User: The target is an AA9 family lytic polysaccharide monooxygenase from leotiomyceta.

Target sequence: MAHKTLALATALLAAPFAHGHYIFSQLIVNDQPVGTDYTYIRKNTNTYMPSFTQDVINSSNLICNQGAQRATAETYEVKAGDKIGFKLWYNEFIEHPGPAFVYMSKAPGDVASYDGTGDWFKAYENGVSGSASEDTNWGTWQKDRIEFTINPEIPDGDYLVRPEHIAIHEAHVGKAQFYMECAQLRVTGGGNGTPGPLVKIPGLYSAEDPGIAFNKWAPNGAAEYVMPGPAVWGGGASSNIAASGGSNTSSAASAAEDSGLTAATTGQTSEGASSRGHAGSRAPGSGFGVSRVVGRTFQRVEDLP

Starting minibinder: MFTEKEILEEYKEFAKQFAKQPGYEDVFDMDAIKEFAEGMDENTTMEDVEEFEDDVFDDEDDLLYFLNNFRNMLRQKEQ

The two are predicted to dock like this:
């Protein structure tokens, strides 16, 4: 009796109320973790919180998250063709629907000096297979990482490598959630490829892009998902859905016109506007309201919203 | 299939492992979490856990993030 009640409570914690936020903190190379969290991935000041569309879409914080345009990490040497993973911190999983990407940008010199304001290309994408209304159809659903293989023709050099997941469950109200970090990699053993299409971050996305202003809750079923951003370099790993979708990012604006007005009206909620209040509130705040919150969230199924 | 006693046992192990994780020492009081978890025994109640959480977590979001990590561990064990 009690464990069934608790199992229902844990299942309900995965719903919109759940804090299923995450960080790509651990570099994996050829299925082996290297270093610890943030050894080769720049630490951000946003911590586990997402960046929301209105706050980040045209901000330099879209590059490597808040506070991470400067190196806080070491650089790891890899070979072209290596399998690279970006594992979430500790016990986190991607449990929001939405696409995943990896972007790369070659530093003009040492990546430790590089703020990511140069050119970027998309190295990988993973979308949806089937209806975008079904969360389990998304390729990253319940994964603890994003993984890709470095194109063996990539030119040698230092790169920022940027995993990104865009959670789209609230995108219809202008609150798509952007999760991104930057690893510092030195690539050797590559080739003479010409990565592209090239884009800038910010600039590659619009708040009105159909894949960013997406409505998964449409009454007659969600529209075909249009992957935001440029095409993958070299054709890349086609996600199960990106290949079937076949859309260019330039057509994203027309889909946003269908529902863009409605999405904008509720984007005023300030969830993404909050800074890391924990660092600022530590001294005066004793967290003595916490037991009441835990009781509401955890102890009883009948107490759930 | 978790009883309340089993939840408390899993909470102890979860909190010990959580406190070992690098990267968030500026957000979570890892020493306090470790100390509470190591002190838990067969006499520990949910009220004791609630008091600990009230004392240690300043921010509701930090507590809910901590508990979501615990929920994820429990869910994986039920699979």
């Amino acid at each position: 009796m009690a464990h069934k009640t608790l199992a229902l409570a844990t299942a309900l914690l995965a719903a919109p109320f759940a804090h299923g936020h995450y960080i790509f903190s651990q570099l994996i190379v050829n299925d082996q973790p290297v270093g610890t969290d943030y050894t080769y991935i720049r630490k951000n000041t946003n911590t586990y919180m997402p960046s929301f569309t209105q706050d980040v879409i045209n901000s330099s914080n879209l590059i490597c998250n808040q506070g991470a345009q400067r190196a806080t990490a070491e650089t790891y040497e890899v070979k072209a063709g290596d399998k690279i993973g970006f594992k979430l911190w500790y016990n986190e999983f991607i449990e929001h629907p939405g696409p995943a990407f990896v972007y790369m940008s070659k530093a003009p010199g040492d990546v430790a000096s590089y703020d990511g304001t140069g050119d970027w290309f998309k190295a990988y994408e993973n979308g949806v297979s089937g209806s975008a209304s079904e969360d389990t159809n998304w390729g990253t659903w319940q994964k603890d990482r994003i993984e890709f293989t470095i194109n063996p023709e990539i030119p040698d050099g230092d790169y920022l490598v940027r995993p990104e997941h865009i959670a789209i469950h609230e995108a219809h109200v202008g609150k798509a959630q952007f999760y991104m970090e930057c690893a510092q990699l030195r690539v050797t053993g590559g080739g003479n490829g010409t990565p592209g299409p090239l884009v800038k971050i910010p600039g590659l996305y619009s708040a009105e892009d159909p894949g960013i202003a997406f409505n998964k809750w449409a009454p007659n079923g969600a529209a075909e998902y249009v992957m935001p951003g440029p095409a993958v370099w070299g054709g890349g790993a086609s996600s199960n859905i990106a290949a079937s979708g076949g859309s260019n990012t330039s057509s994203a604006a027309s889909a946003a016109e269908d529902s863009g007005l409605t999405a904008a009206t509720t984007g005023q909620t300030s969830e993404g506007a909050s800074s890391r209040g924990h660092a600022g509130s530590r001294a005066p705040g004793s967290g003595f309201g916490v037991s009441r919150v835990v009781g509401r969230t955890f102890q009883r199924v009948e107490d759930l919203p | 299939m978790f009883t309340e006693k089993e939840i408390l046992e899993e909470y102890k192990e979860f909190a010990k492992q959580f406190a070992k994780q690098p990267g968030y020492e500026d957000v979570f009081d890892m020493d306090a979490i470790k100390e509470f978890a190591e002190g838990m025994d067969e006499n520990t109640t949910m009220e004791d856990v609630e008091e600990f959480e009230d004392d240690v977590f300043d921010d509701e979001d930090d507590l809910l993030y901590f508990l979501n990590n615990f929920r994820n561990m429990l869910r994986q064990k039920e699979q």

Every structure and outcome here is computed, and none is confirmed by experiment.

For the first round, how does the I7F variant bind compared with the starting design?

Model: It is predicted to bind about equally well. The binder's I7, in helix 1, has no steady target contact. Phenylalanine reaches target L12, and as the pose shifts, binder F70 also meets L12 and binder M46 meets target F298. These added hydrophobic contacts bring no clear benefit, so the starting design remains the parent, the best design so far.

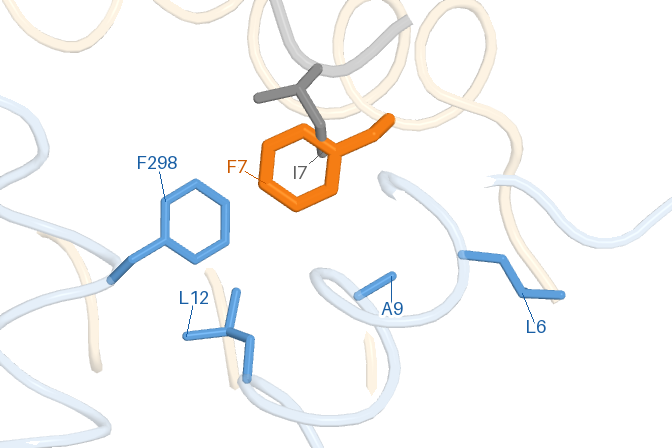
I7F near target L6, A9, L12 and F298, with the old side chain gray, the new one orange and target residues blue. These views use one predicted model apiece and draw its polar contacts as dashes; some don't hold up in repeat predictions, and the text doesn't count them.

User: Which direction does binding move with N69L?

Model: Upward, in the prediction. N69, in binder helix 4, touches target N91 and hydrogen bonds with it through both side chain and backbone. Leucine keeps the backbone bond and lies against target W89, N91 and E92, while binder L64 loses target V293. The broader packing, especially on the tryptophan, probably outweighs the lost side-chain bond. This variant becomes the parent.

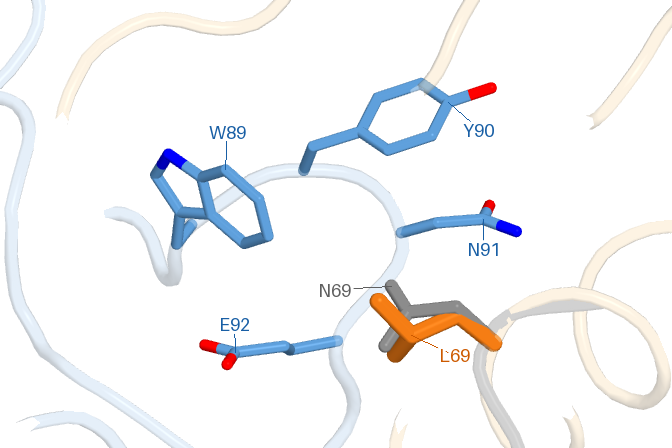
N69L beside target W89, Y90, N91 and E92.

User: Could D59Q weaken the interaction?

Model: Unlikely; predicted binding stays similar. D59 sits in a binder loop with no lasting target contact, and glutamine only grazes target R282. The charge here seems to matter little, and the parent is unchanged.

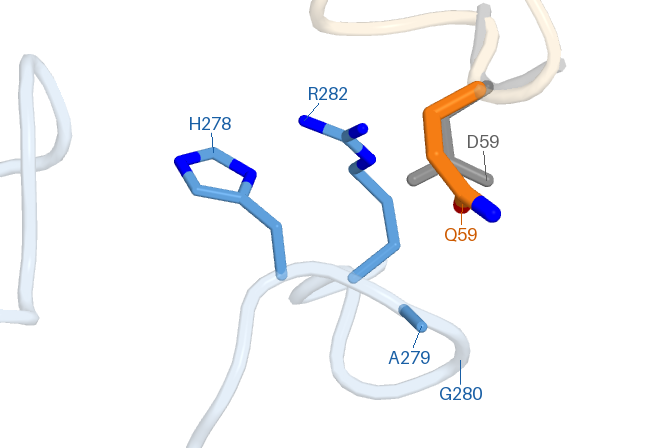
D59Q near target H278, A279, G280 and R282.

User: Is the binder worse than the parent after N72L?

Model: Yes, it is predicted to bind far worse. N72, in helix 4, hydrogen bonds to the backbone of target N91 and rests against target F93. Leucine cannot make that bond and only brushes N91, F93 and E95. Binder L69 also loses its packing with N91. The asparagine's amide probably holds this stretch of helix in place, so N72 stays.

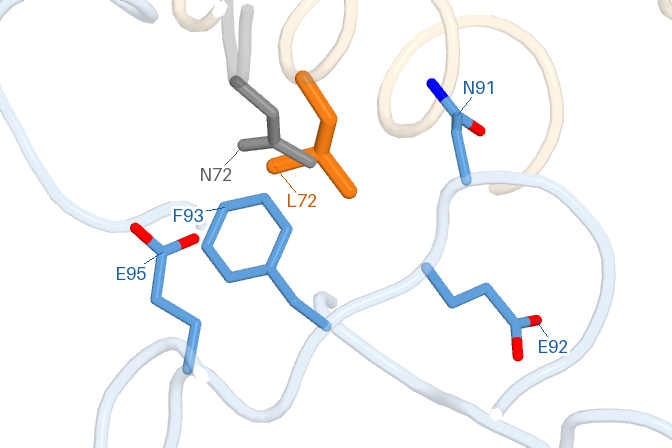
N72L facing target N91, E92, F93 and E95.

User: Before I put D62Y on the order sheet, does it hurt binding?

Model: Yes, predicted binding suffers. D62, in helix 4, hydrogen bonds to target Y48 through its backbone and side chain. Tyrosine instead leans on Y48 and target A279 and bonds to the A279 backbone. The neighboring binder D61 loses its own backbone bond to Y48. The new contacts apparently cannot make up for that polar network, and the parent keeps D62.

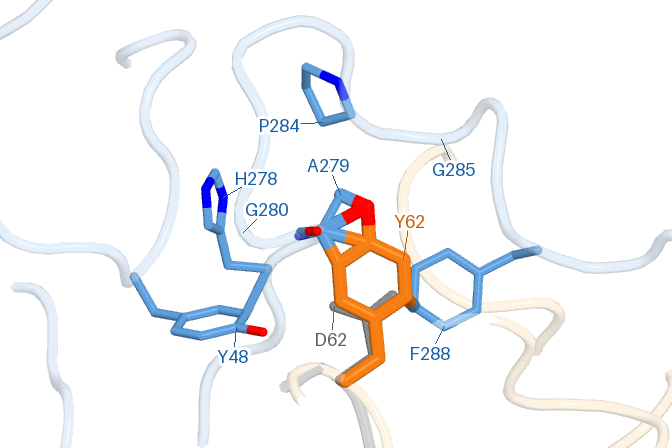
D62Y with target Y48, H278, A279 and F288.

User: Describe how the E78V variant binds relative to the parent.

Model: Its modelled binding is much the same. E78, at the end of helix 4, lies against target L13. Valine is more hydrophobic but shorter, and it hardly reaches that leucine. This contact looks peripheral, and the replacement is not kept.

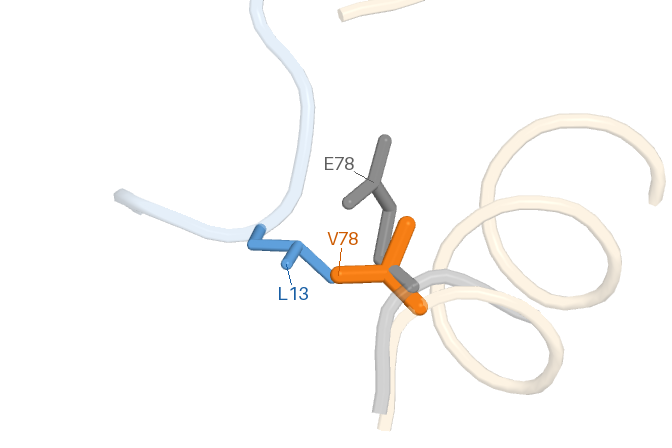
E78V next to target L13.

User: Which way does binding go with D29Y?

Model: Downward, by the prediction. D29 is a binder loop residue with no stable target contact. Tyrosine lies along target R282 and hydrogen bonds to it, and binder D58 gains a salt bridge to the same arginine. These gains do not explain the decline, though the pose also moves. The parent stands.

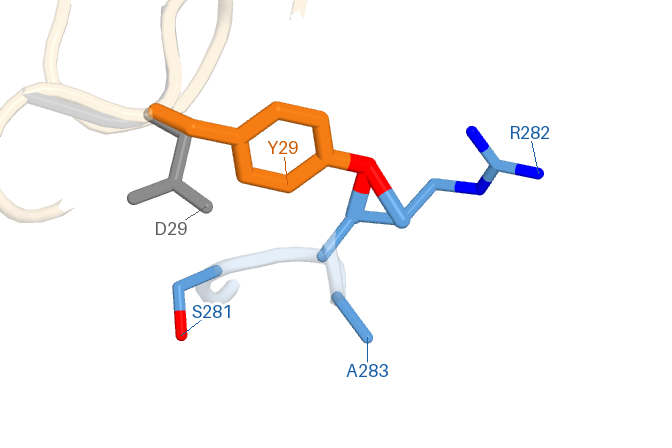
D29Y near target S281, R282 and A283.

User: Might G23E weaken the interaction?

Model: Yes, it is expected to. The binder's loop residue G23 hydrogen bonds to target K43 through its backbone. Glutamate trades that for a salt bridge to K43 and contact with target Y38. Meanwhile, target W89 loses both its hydrogen bond with the backbone of binder P22 and its packing with binder L69. Glycine may allow a loop shape that seats the binder against W89, and it stays.

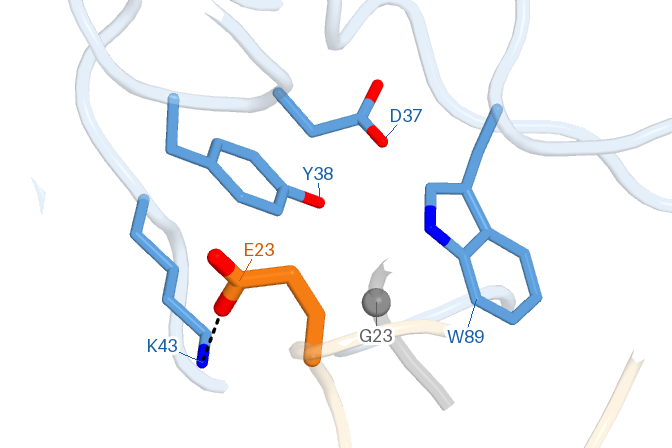
G23E among target D37, Y38, K43 and W89.

User: Does Y65H make a worse binder than the parent?

Model: No, it is predicted to bind better. Y65, in helix 4, contacts target Y48, W89 and E92 and hydrogen bonds to E92. Histidine gives up W89 but keeps the rest, and binder Y24 now settles against Y48. The smaller ring may ease crowding while still offering the glutamate a polar partner. Y65H joins N69L in the new parent.

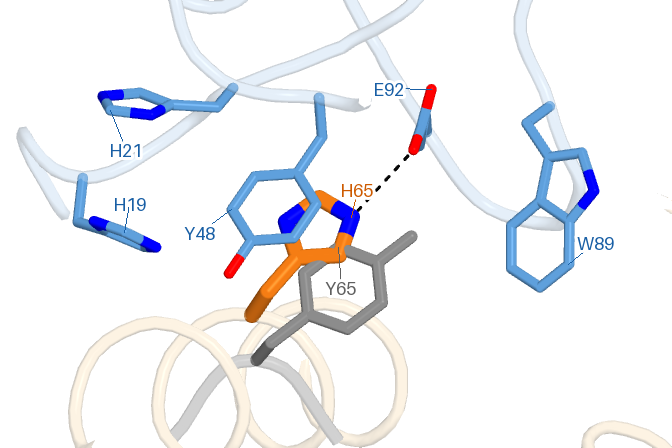
Y65H with target H19, H21, Y48, W89 and E92.

User: If I order E78Q, does binding suffer?

Model: No, it is essentially neutral in the prediction. In the current parent, E78 only skims target L13, and glutamine does likewise. Together with the valine result, this suggests that the position needs no negative charge. The parent keeps E78.

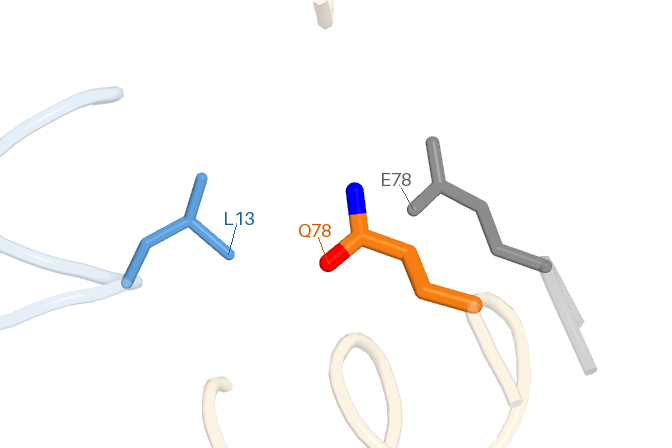
E78Q beside target L13.

User: How does the N72D variant compare with the parent?

Model: It is predicted to bind far more weakly. Aspartate loses asparagine's hydrogen bond to the target N91 backbone and its contact with F93, and it puts a negative charge close to target E95. Binder R75 loses its salt bridge to E95 and meets target L13 instead. Repulsion probably contributes, but leucine and aspartate share another shortcoming: neither side chain can donate a hydrogen bond. N72 is retained.

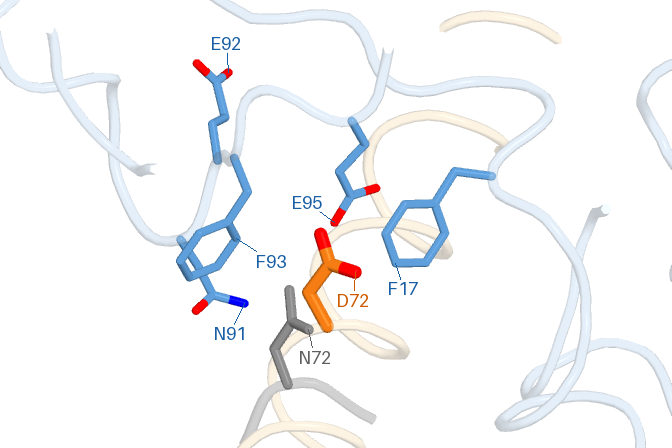
N72D near target N91, E92, F93 and E95.

User: Where does binding move with L63D?

Model: Nowhere; predicted binding stays about flat. Neither leucine nor aspartate at this helix 4 position holds a target contact. In the shifted pose, binder D61 meets target R276 and binder H65 meets target H19, to no evident advantage. The parent is unchanged.

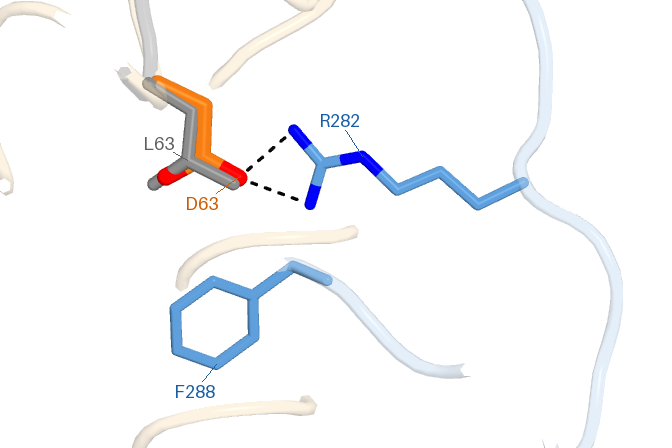
L63D with target R282 and F288.

User: Could Y24L weaken the interaction?

Model: Unlikely; it is predicted to strengthen it greatly. The binder's loop residue Y24 contacts target I23, T47, Y48 and W89 and hydrogen bonds to target E92. Leucine keeps only I23, T47 and W89. A shorter contact list cannot itself explain the gain, but a compact nonpolar side chain may fit this largely hydrophobic patch better as the pose adjusts. Y24L is carried into the new parent.

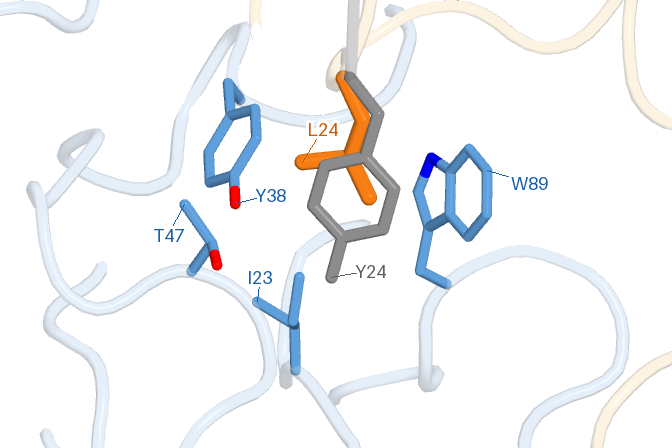
Y24L among target I23, Y38, T47 and W89.

User: Is the binder any worse after L64S?

Model: No, it is predicted to bind about the same. L64, in helix 4, sits against target F17 and H19. Serine keeps only a faint touch on H19, and binder R71 loses its hydrogen bond to the target A15 backbone. Those contacts appear dispensable, but nothing is gained, so L64 stays.

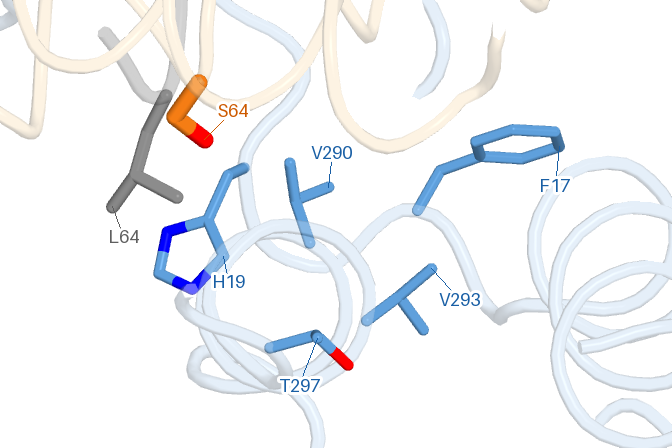
L64S near target F17, H19, V290 and V293.

User: Which design is best overall?

Model: The one combining N69L, Y65H and Y24L. It is predicted to bind far better than the starting design, and its interface is modelled with confidence.

Final sequence: MFTEKEILEEYKEFAKQFAKQPGLEDVFDMDAIKEFAEGMDENTTMEDVEEFEDDVFDDEDDLLHFLNLFRNMLRQKEQ

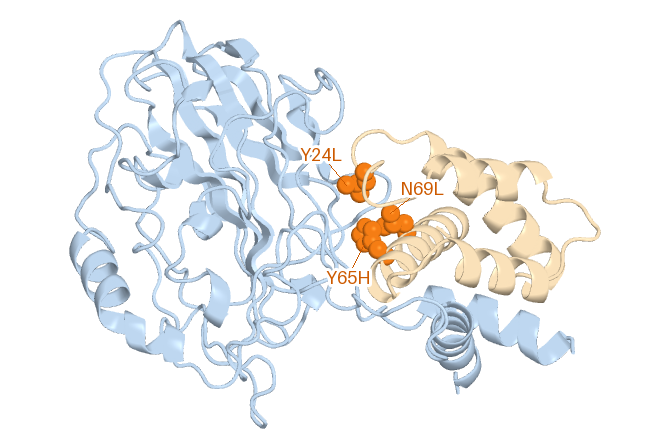
The final complex, with the target pale blue, the binder pale orange and side chains that differ from the start as orange spheres.

User: What does this target want from a binder?

Model: The predictions favor nonpolar packing around target W89, bordered by well-placed hydrogen bonds. Leucine suits binder position 24, against target I23, T47 and W89, and position 69, against W89, N91 and E92. Binder F14 and F18 cover target Y90, though no round tests them.

Among the binder's polar positions, the predictions favor histidine at 65 for target E92, aspartate at 62 for target Y48, and especially asparagine at 72 for the target N91 backbone. Glycine at 23 leaves the loop backbone bonded to target K43 and W89. Binder R71 and R75, also untested, pair with target E95.

Binder positions 7, 59, 63, 64 and 78 tolerate the replacements tried without benefiting. The predictions argue against removing the hydrogen bond donor at 72, placing an acid there beside target E95, using tyrosine at 24, 29 or 62, or putting glutamate at 23. Extra contacts at the edges, such as those with target L12 or R282, bring no predicted gain in binding.